Client: The site on my target, a DUF4031 domain-containing protein, has a lone tryptophan in a strand. I have a 92-residue minibinder to edit against it.

The target is: MTVYIDPPTWPGHGRMWSHLVSDVSFEELHAFAARIGCPPRAFERDHYDVPEAHYADAVRAGAKEVGSKEIVRRITAAGLRRPKGRPAPSLPASTAPSASV

The starting binder is: SFQGEYEYSEEDAKFYIDMLIRVAKKNNPSEEKARIFLENFLKIGAGYKKAIKKLKKAIKEVKNNPKGLKILKKALKKVEKALKKAEKAANQ

Folding the sequences together gives this model.
């Protein structure tokens, strides 16, 4: 009910990528990502970038497969959507360095 | 590169300690989430002394949160033990 991933159809850096999100909290998202070995630097404002090679690991760990529009809809409804150029909320420890793809 | 994304750094270790402390300070701290962050910190094998300093500071700051305090003290003990092990190995 809490972590979602879209298919790895987003190209970048010579590989394909998915977006991993939570509709509960960034804390839950970070804990889930840590479990599947996704480093903090893959976190980008409101999601983790998950390479295709690790998509199956995320699904096995319990991420629900959904479309990209549903990802945006769910995190928006949960108040967790952080679009580019928007001032960041008071969550400094959740900001990973460096960009995702 | 793809390989670079699975290589952890001291900055990643700092992130996990910061997340552990944040979890411990919540009204209803999750022992499971704290354990996950601590385990990932320990796998990196870096930043022990800085983590001990941060954990000791957080223990002083926690008020009216016995579960959070328990989480922080347990984490401190484990990180101190890991540091002692690493220092012993380096002296052999």
């Amino acid at each position: 009910m809490t972590v979602y991933i879209d298919p790895p159809t987003w190209p970048g850096h010579g590989r394909m990528w998915s977006h991993l999100v939570s509709d509960v909290s960034f804390e839950e998202l970070h804990a889930f990502a840590a479990r599947i070995g996704c480093p903090p630097r893959a976190f980008e404002r409101d999601h983790y970038d998950v390479p295709e090679a690790h998509y199956a690991d995320a699904v096995r760990a319990g991420a629900k497969e959904v479309g990209s529009k549903e990802i945006v809809r769910r995190i928006t409804a949960a108040g967790l959507r952080r679009p580019k150029g928007r001032p960041a909320p008071s969550l400094p420890a959740s900001t990973a360095p460096s960009a995702s793809v | 590169s793809f390989q670079g994304e699975y290589e952890y750094s001291e900055e990643d270790a700092k992130f996990y300690i910061d997340m552990l402390i944040r979890v411990a300070k919540k009204n209803n701290p999750s022992e499971e989430k704290a354990r996950i962050f601590l385990e990932n910190f320990l796998k990196i094998g870096a930043g022990y002394k800085k983590a001990i300093k941060k954990l000791k500071k957080a223990i002083k700051e926690v008020k009216n949160n016995p579960k959070g305090l328990k989480i922080l003290k347990k984490a401190l003990k484990k990180v101190e033990k890991a540091l002692k092990k690493a220092e012993k190995a380096a002296n052999q």

Consultant: Every structure and binding verdict here comes from modelling the interface, not from measurement. Each trial is compared with the parent, the best design up to that point.

Client: Consider R22->Y, in the binder's first helix. Does it raise, lower, or preserve predicted binding?

Consultant: It raises it. The starting binder has no reliable placement, whereas Y22 settles against the target's E27. A ring may offer a firmer surface than flexible arginine, even beside an acid. Y22 is carried forward.

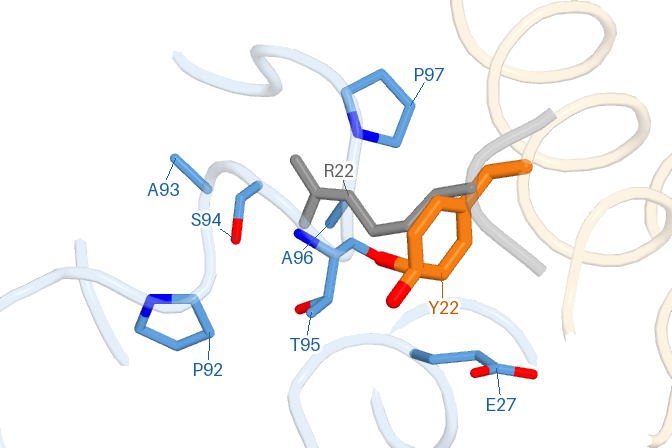
R22->Y near the target's E27 and P92 to P97, with the old side chain gray, the new one orange and target residues blue. Throughout, dashed lines are the polar contacts of just the one model drawn; some don't hold up in repeat predictions, and the text doesn't count them.

Client: Quick sanity check on Y22->E + F37->M: gain, loss, or wash?

Consultant: A large predicted loss, with no dependable pose left. In the parent, Y22 meets the target's E27, and F37, in the binder's second helix, rests on the target's helical H30, A31 and A34. Glutamate could repel E27 and methionine lacks a flat face, but their effects can't be separated.

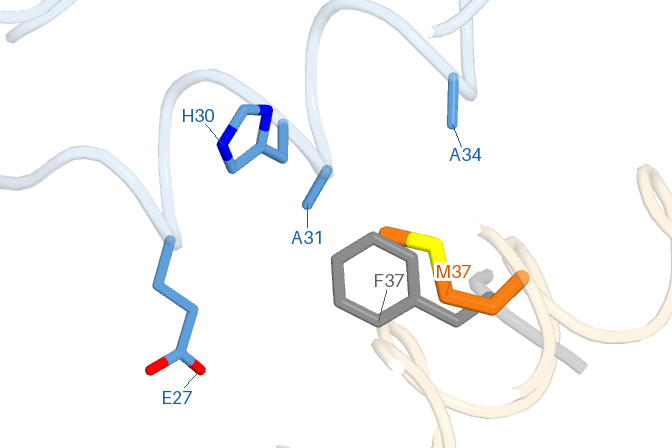
F37->M beside the target's E27, H30, A31 and A34.

Client: In the computational model, does E5->Y + Y6->D, in the binder's opening loop, tighten or loosen the complex?

Consultant: It tightens it. E5 only grazes the target's P39, while Y5 nestles among W17, C38, P39, A42, P51 and H54, a largely nonpolar patch suited to a ring. Position 6 gives up most of its contact with the target's H54. Y5 is the likelier contributor, though the edits arrive together, and both stay.

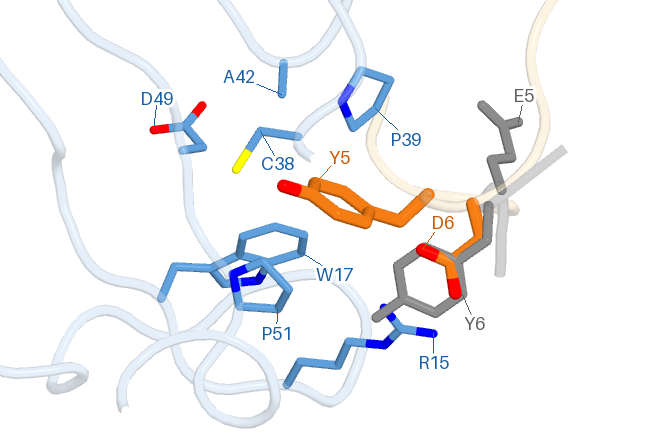
E5->Y + Y6->D with target residues including W17, C38, P39, A42 and P51.

Client: Does Y5->E + Y16->W give better predicted affinity than the parent has?

Consultant: No, far poorer, and the binder can't be placed with confidence. The edits take the ring out of the target's W17 patch and enlarge Y16, a first-helix residue lying against the target's A34 and P40. Lost burial or crowding could be responsible, or both.

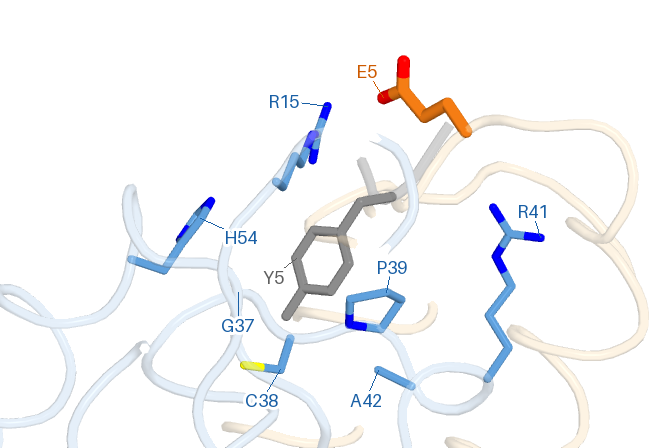
Y5->E laid onto the parent's pose, near the target's C38, P39, A42 and H54.

Client: Is Q3->E + F15->A neutral as far as predicted binding goes?

Consultant: No, it's beneficial, and both edits are kept. In the loop, Q3 has no lasting contact, but E3 hydrogen-bonds through its backbone to the target's H54. In the first helix, F15 touches the target's H30, P40 and L91, and A15 only P40.

The pose also shifts. The binder's D12 and N40 gain hydrogen bonds to the backbone of the target's R41 and A34 respectively, and its M19 reaches P40, while Y16 leaves A34. Less bulk may let the helix seat better, though neither edit is tested alone.

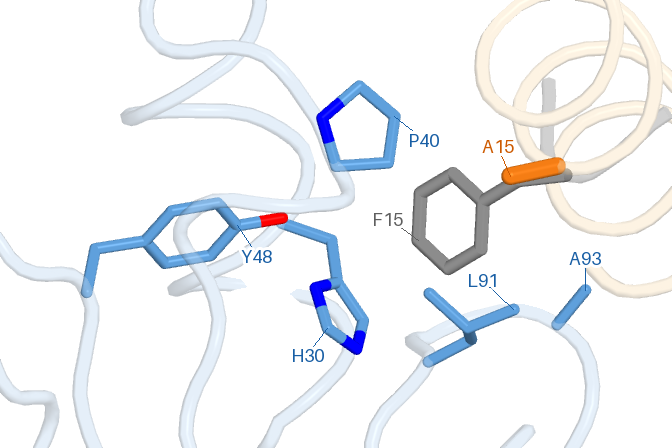
F15->A near the target's H30, P40, Y48 and L91.

Client: Consider Y22->R. Does it raise, lower, or preserve predicted binding?

Consultant: It lowers it sharply. Here Y22 touches the target's E27 and, in the tail, P97 and S100, hydrogen-bonding to the serine. R22 holds no lasting contact, and the pose moves. Opposite charge to E27 apparently doesn't replace the ring.

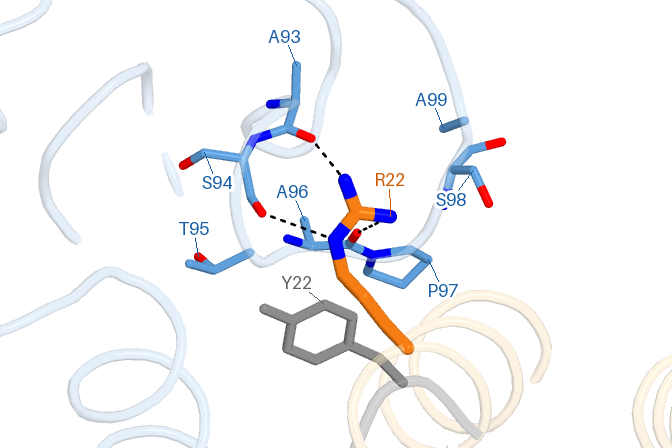
Y22->R beside the target's tail, A93 to A99.

Client: Quick sanity check on Y5->K: gain, loss, or wash?

Consultant: A large predicted loss. Y5 fills the target's W17 patch and hydrogen-bonds to the backbone of D49, while K5 merely brushes R41. The binder's E3 and D6 also lose backbone hydrogen bonds to the target's H54 and R41. This single edit suggests that the ring anchors the whole loop.

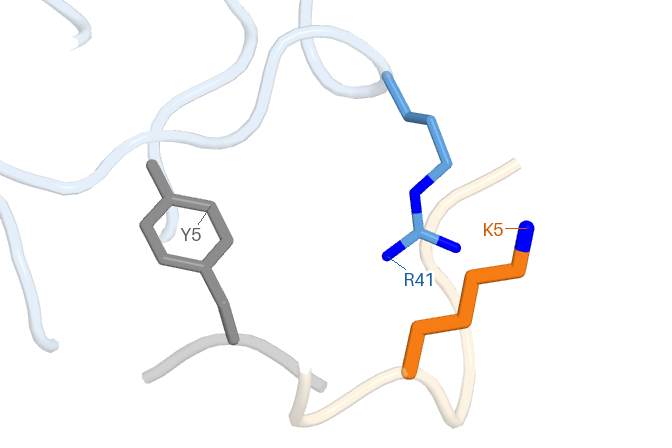
Y5->K near the target's R41, with the parent laid onto the new pose.

Client: In the model, does F37->W tighten or loosen the complex?

Consultant: It loosens it greatly, leaving no trustworthy pose. F37 fits against the target's H30, A31 and A34, and the larger indole probably can't sit in the same space.

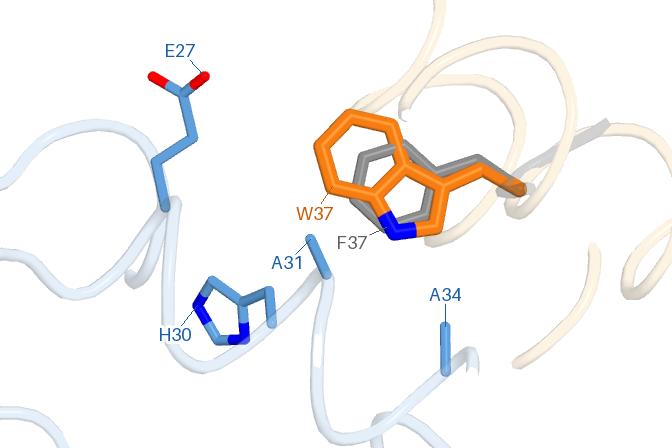
F37->W against the target's E27, H30, A31 and A34.

Client: Does F2->S + K33->A give better predicted affinity than the parent has?

Consultant: No, poorer. F2, in the loop, lies on the target's G37, whereas S2 just skims H54. K33, in the second helix, touches the target's A31 and forms salt bridges with E27 and E28, while A33 keeps only a faint touch on A31. The binder's D12 also loses its packing against R41. Either truncation could account for the drop.

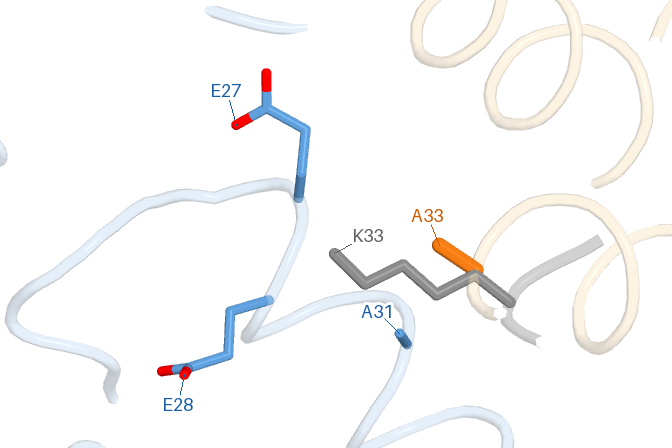
K33->A near the target's E27, E28 and A31.

Client: Is D12->W, in the first helix, neutral for predicted binding?

Consultant: No, it's severely detrimental, and no reliable pose remains. D12 sits against the target's P40 and R41, engaging the arginine with both a salt bridge and a hydrogen bond to its backbone. A small carboxylate can do both jobs, which a bulky, uncharged indole presumably can't.

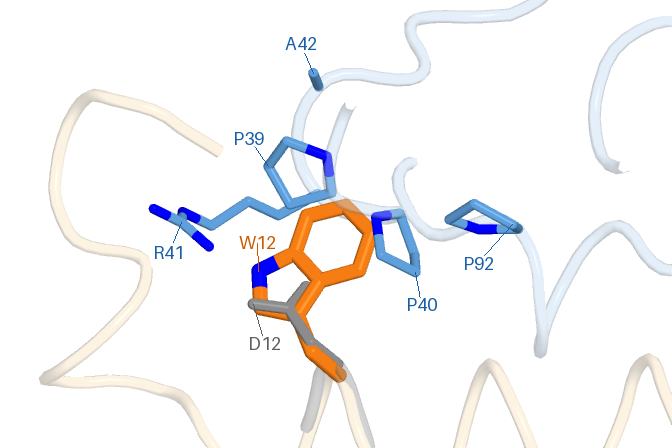
D12->W laid onto the parent's pose, near the target's P39, P40, R41 and A42.

Client: Consider Y16->L + F37->W. Do they raise, lower, or preserve predicted binding?

Consultant: They lower it greatly, and the placement becomes uncertain. The parent has Y16 on the target's P40, and F37 on H30, A31 and A34. Since F37->W is this damaging alone, we learn little about leucine at 16.

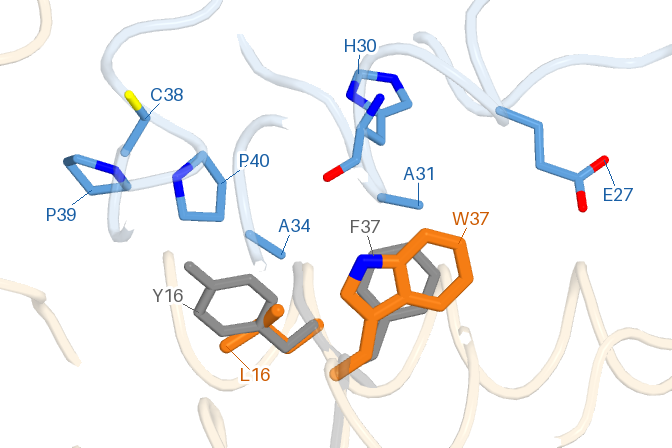
Y16->L + F37->W laid onto the parent's pose, near the target's H30, A31, A34 and P40.

Client: Quick sanity check on D12->Y + M19->A: gain, loss, or wash?

Consultant: A large predicted loss, without a credible pose. The edits remove the acid that pairs with the target's R41 and shorten the first-helix methionine spanning the target's H30 and P40. That fits a need for aspartate at 12, but M19->A may contribute too.

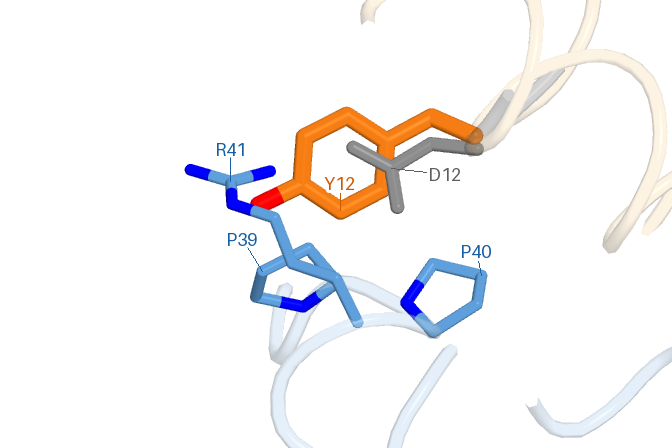
D12->Y laid onto the parent's pose, beside the target's P39, P40 and R41.

Client: In the model, does K33->N tighten or loosen the complex?

Consultant: It tightens it, and N33 is carried forward. The lysine's salt bridges to the target's E27 and E28 give way to a hydrogen bond to E27, with A31 still in contact. The binder's F2 gains the target's A42 and G4 makes a backbone hydrogen bond to R41, while E3 and D6 lose their backbone bonds and Y22 eases off E27. A compact amide may fit better than a mobile lysine, though such mixed changes don't fully explain the gain.

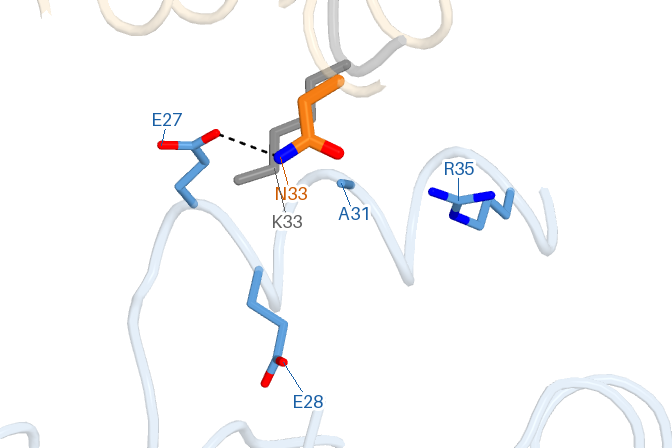
K33->N near the target's E27, E28, A31 and R35.

Client: Does Y8->F, in the binder's loop, give better predicted affinity than the parent has?

Consultant: No, poorer. Both rings rest on the target's P39, but only tyrosine hydrogen-bonds to the backbone of G37. The binder's Y5 also slips off the target's W17, so the hydroxyl seems to help position the loop.

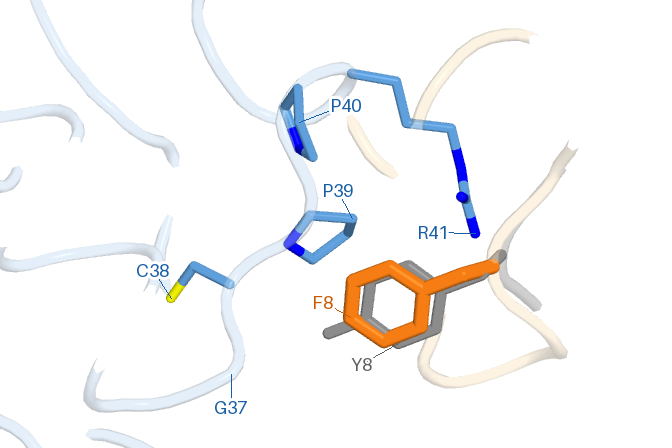
Y8->F beside the target's G37, C38, P39 and P40.

Client: Is E32->D, in the second helix, neutral for predicted binding?

Consultant: Yes, about neutral, so the parent stays. Either acid only grazes the target's R35, which probably makes length unimportant here. The binder's N40 gains a hydrogen bond to the backbone of the target's A34, with no clear benefit.

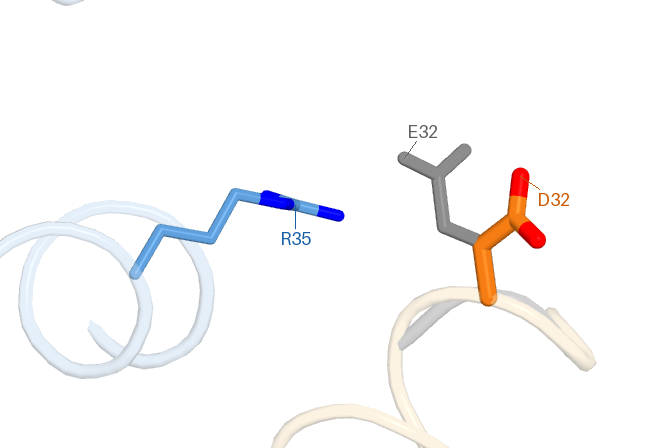
E32->D near the target's R35, with the parent laid onto the new pose.

Client: Consider A15->Y + Y22->R. Do they raise, lower, or preserve predicted binding?

Consultant: They lower it sharply. Y15 touches the target's P40, as A15 does. R22 trades the tyrosine's faint E27 contact for the target's S98 and A99 and a hydrogen bond to the P97 backbone, and the binder's I36 gains A31. But D12 loses its hydrogen bond to the target's R41 backbone. Bulk at 15 may displace it, although Y22->R also hurts alone in an earlier parent.

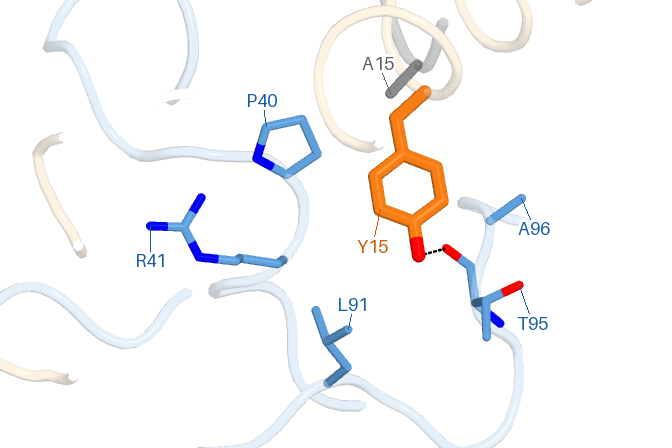
A15->Y near the target's P40, R41 and L91.

Client: Quick sanity check on N33->T: gain, loss, or wash?

Consultant: A large predicted loss. N33 hydrogen-bonds to the target's E27 and rests on A31, while T33 scarcely reaches either. The binder's Y5 loses the target's C38 and H54, though N40 gains a hydrogen bond to the A34 backbone. Threonine, short and branched, probably can't put its polar group where the amide sits.

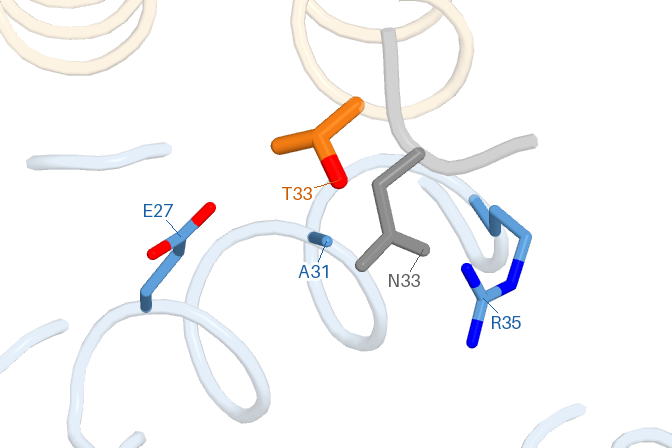
N33->T beside the target's E27, A31 and R35.

Client: Which design comes out best?

Consultant: The one carrying Q3->E + E5->Y + Y6->D + F15->A + R22->Y + K33->N. It is predicted to bind far better than the start, with a confidently modelled interface.

Its sequence is: SFEGYDEYSEEDAKAYIDMLIYVAKKNNPSEENARIFLENFLKIGAGYKKAIKKLKKAIKEVKNNPKGLKILKKALKKVEKALKKAEKAANQ

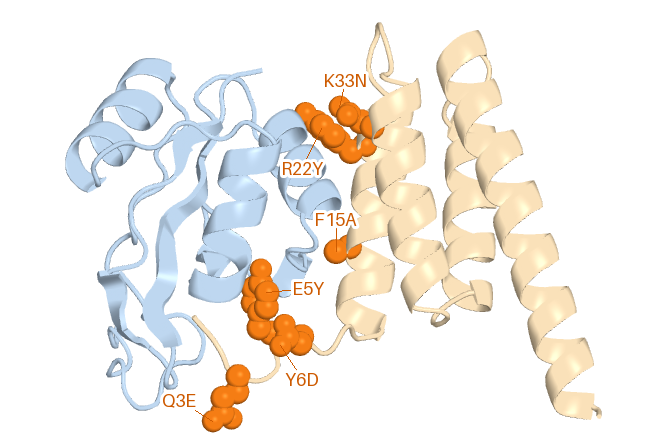
The final complex, with the target pale blue, the binder pale orange and side chains that differ from the start as orange spheres.

Client: So what does this target want from a binder?

Consultant: The predictions favor a loop that sets Y5 among the target's W17, P39 and P51, with Y8 offering its hydroxyl to the G37 backbone. In the binder's first helix, they favor a small acid at 12 for the target's R41, and A15, Y16 and M19 around P40, though those three are only edited in pairs with other positions. Tyrosine is preferred to arginine at 22, despite its faint final contact. In the second helix, they favor asparagine at 33 for the target's E27 and a phenylalanine-sized ring at 37 over H30, A31 and A34, while 32 accepts either acid.

They argue against a charge at 5, losing the hydroxyl at 8, large rings at 12 and possibly 15, threonine at 33 and tryptophan at 37.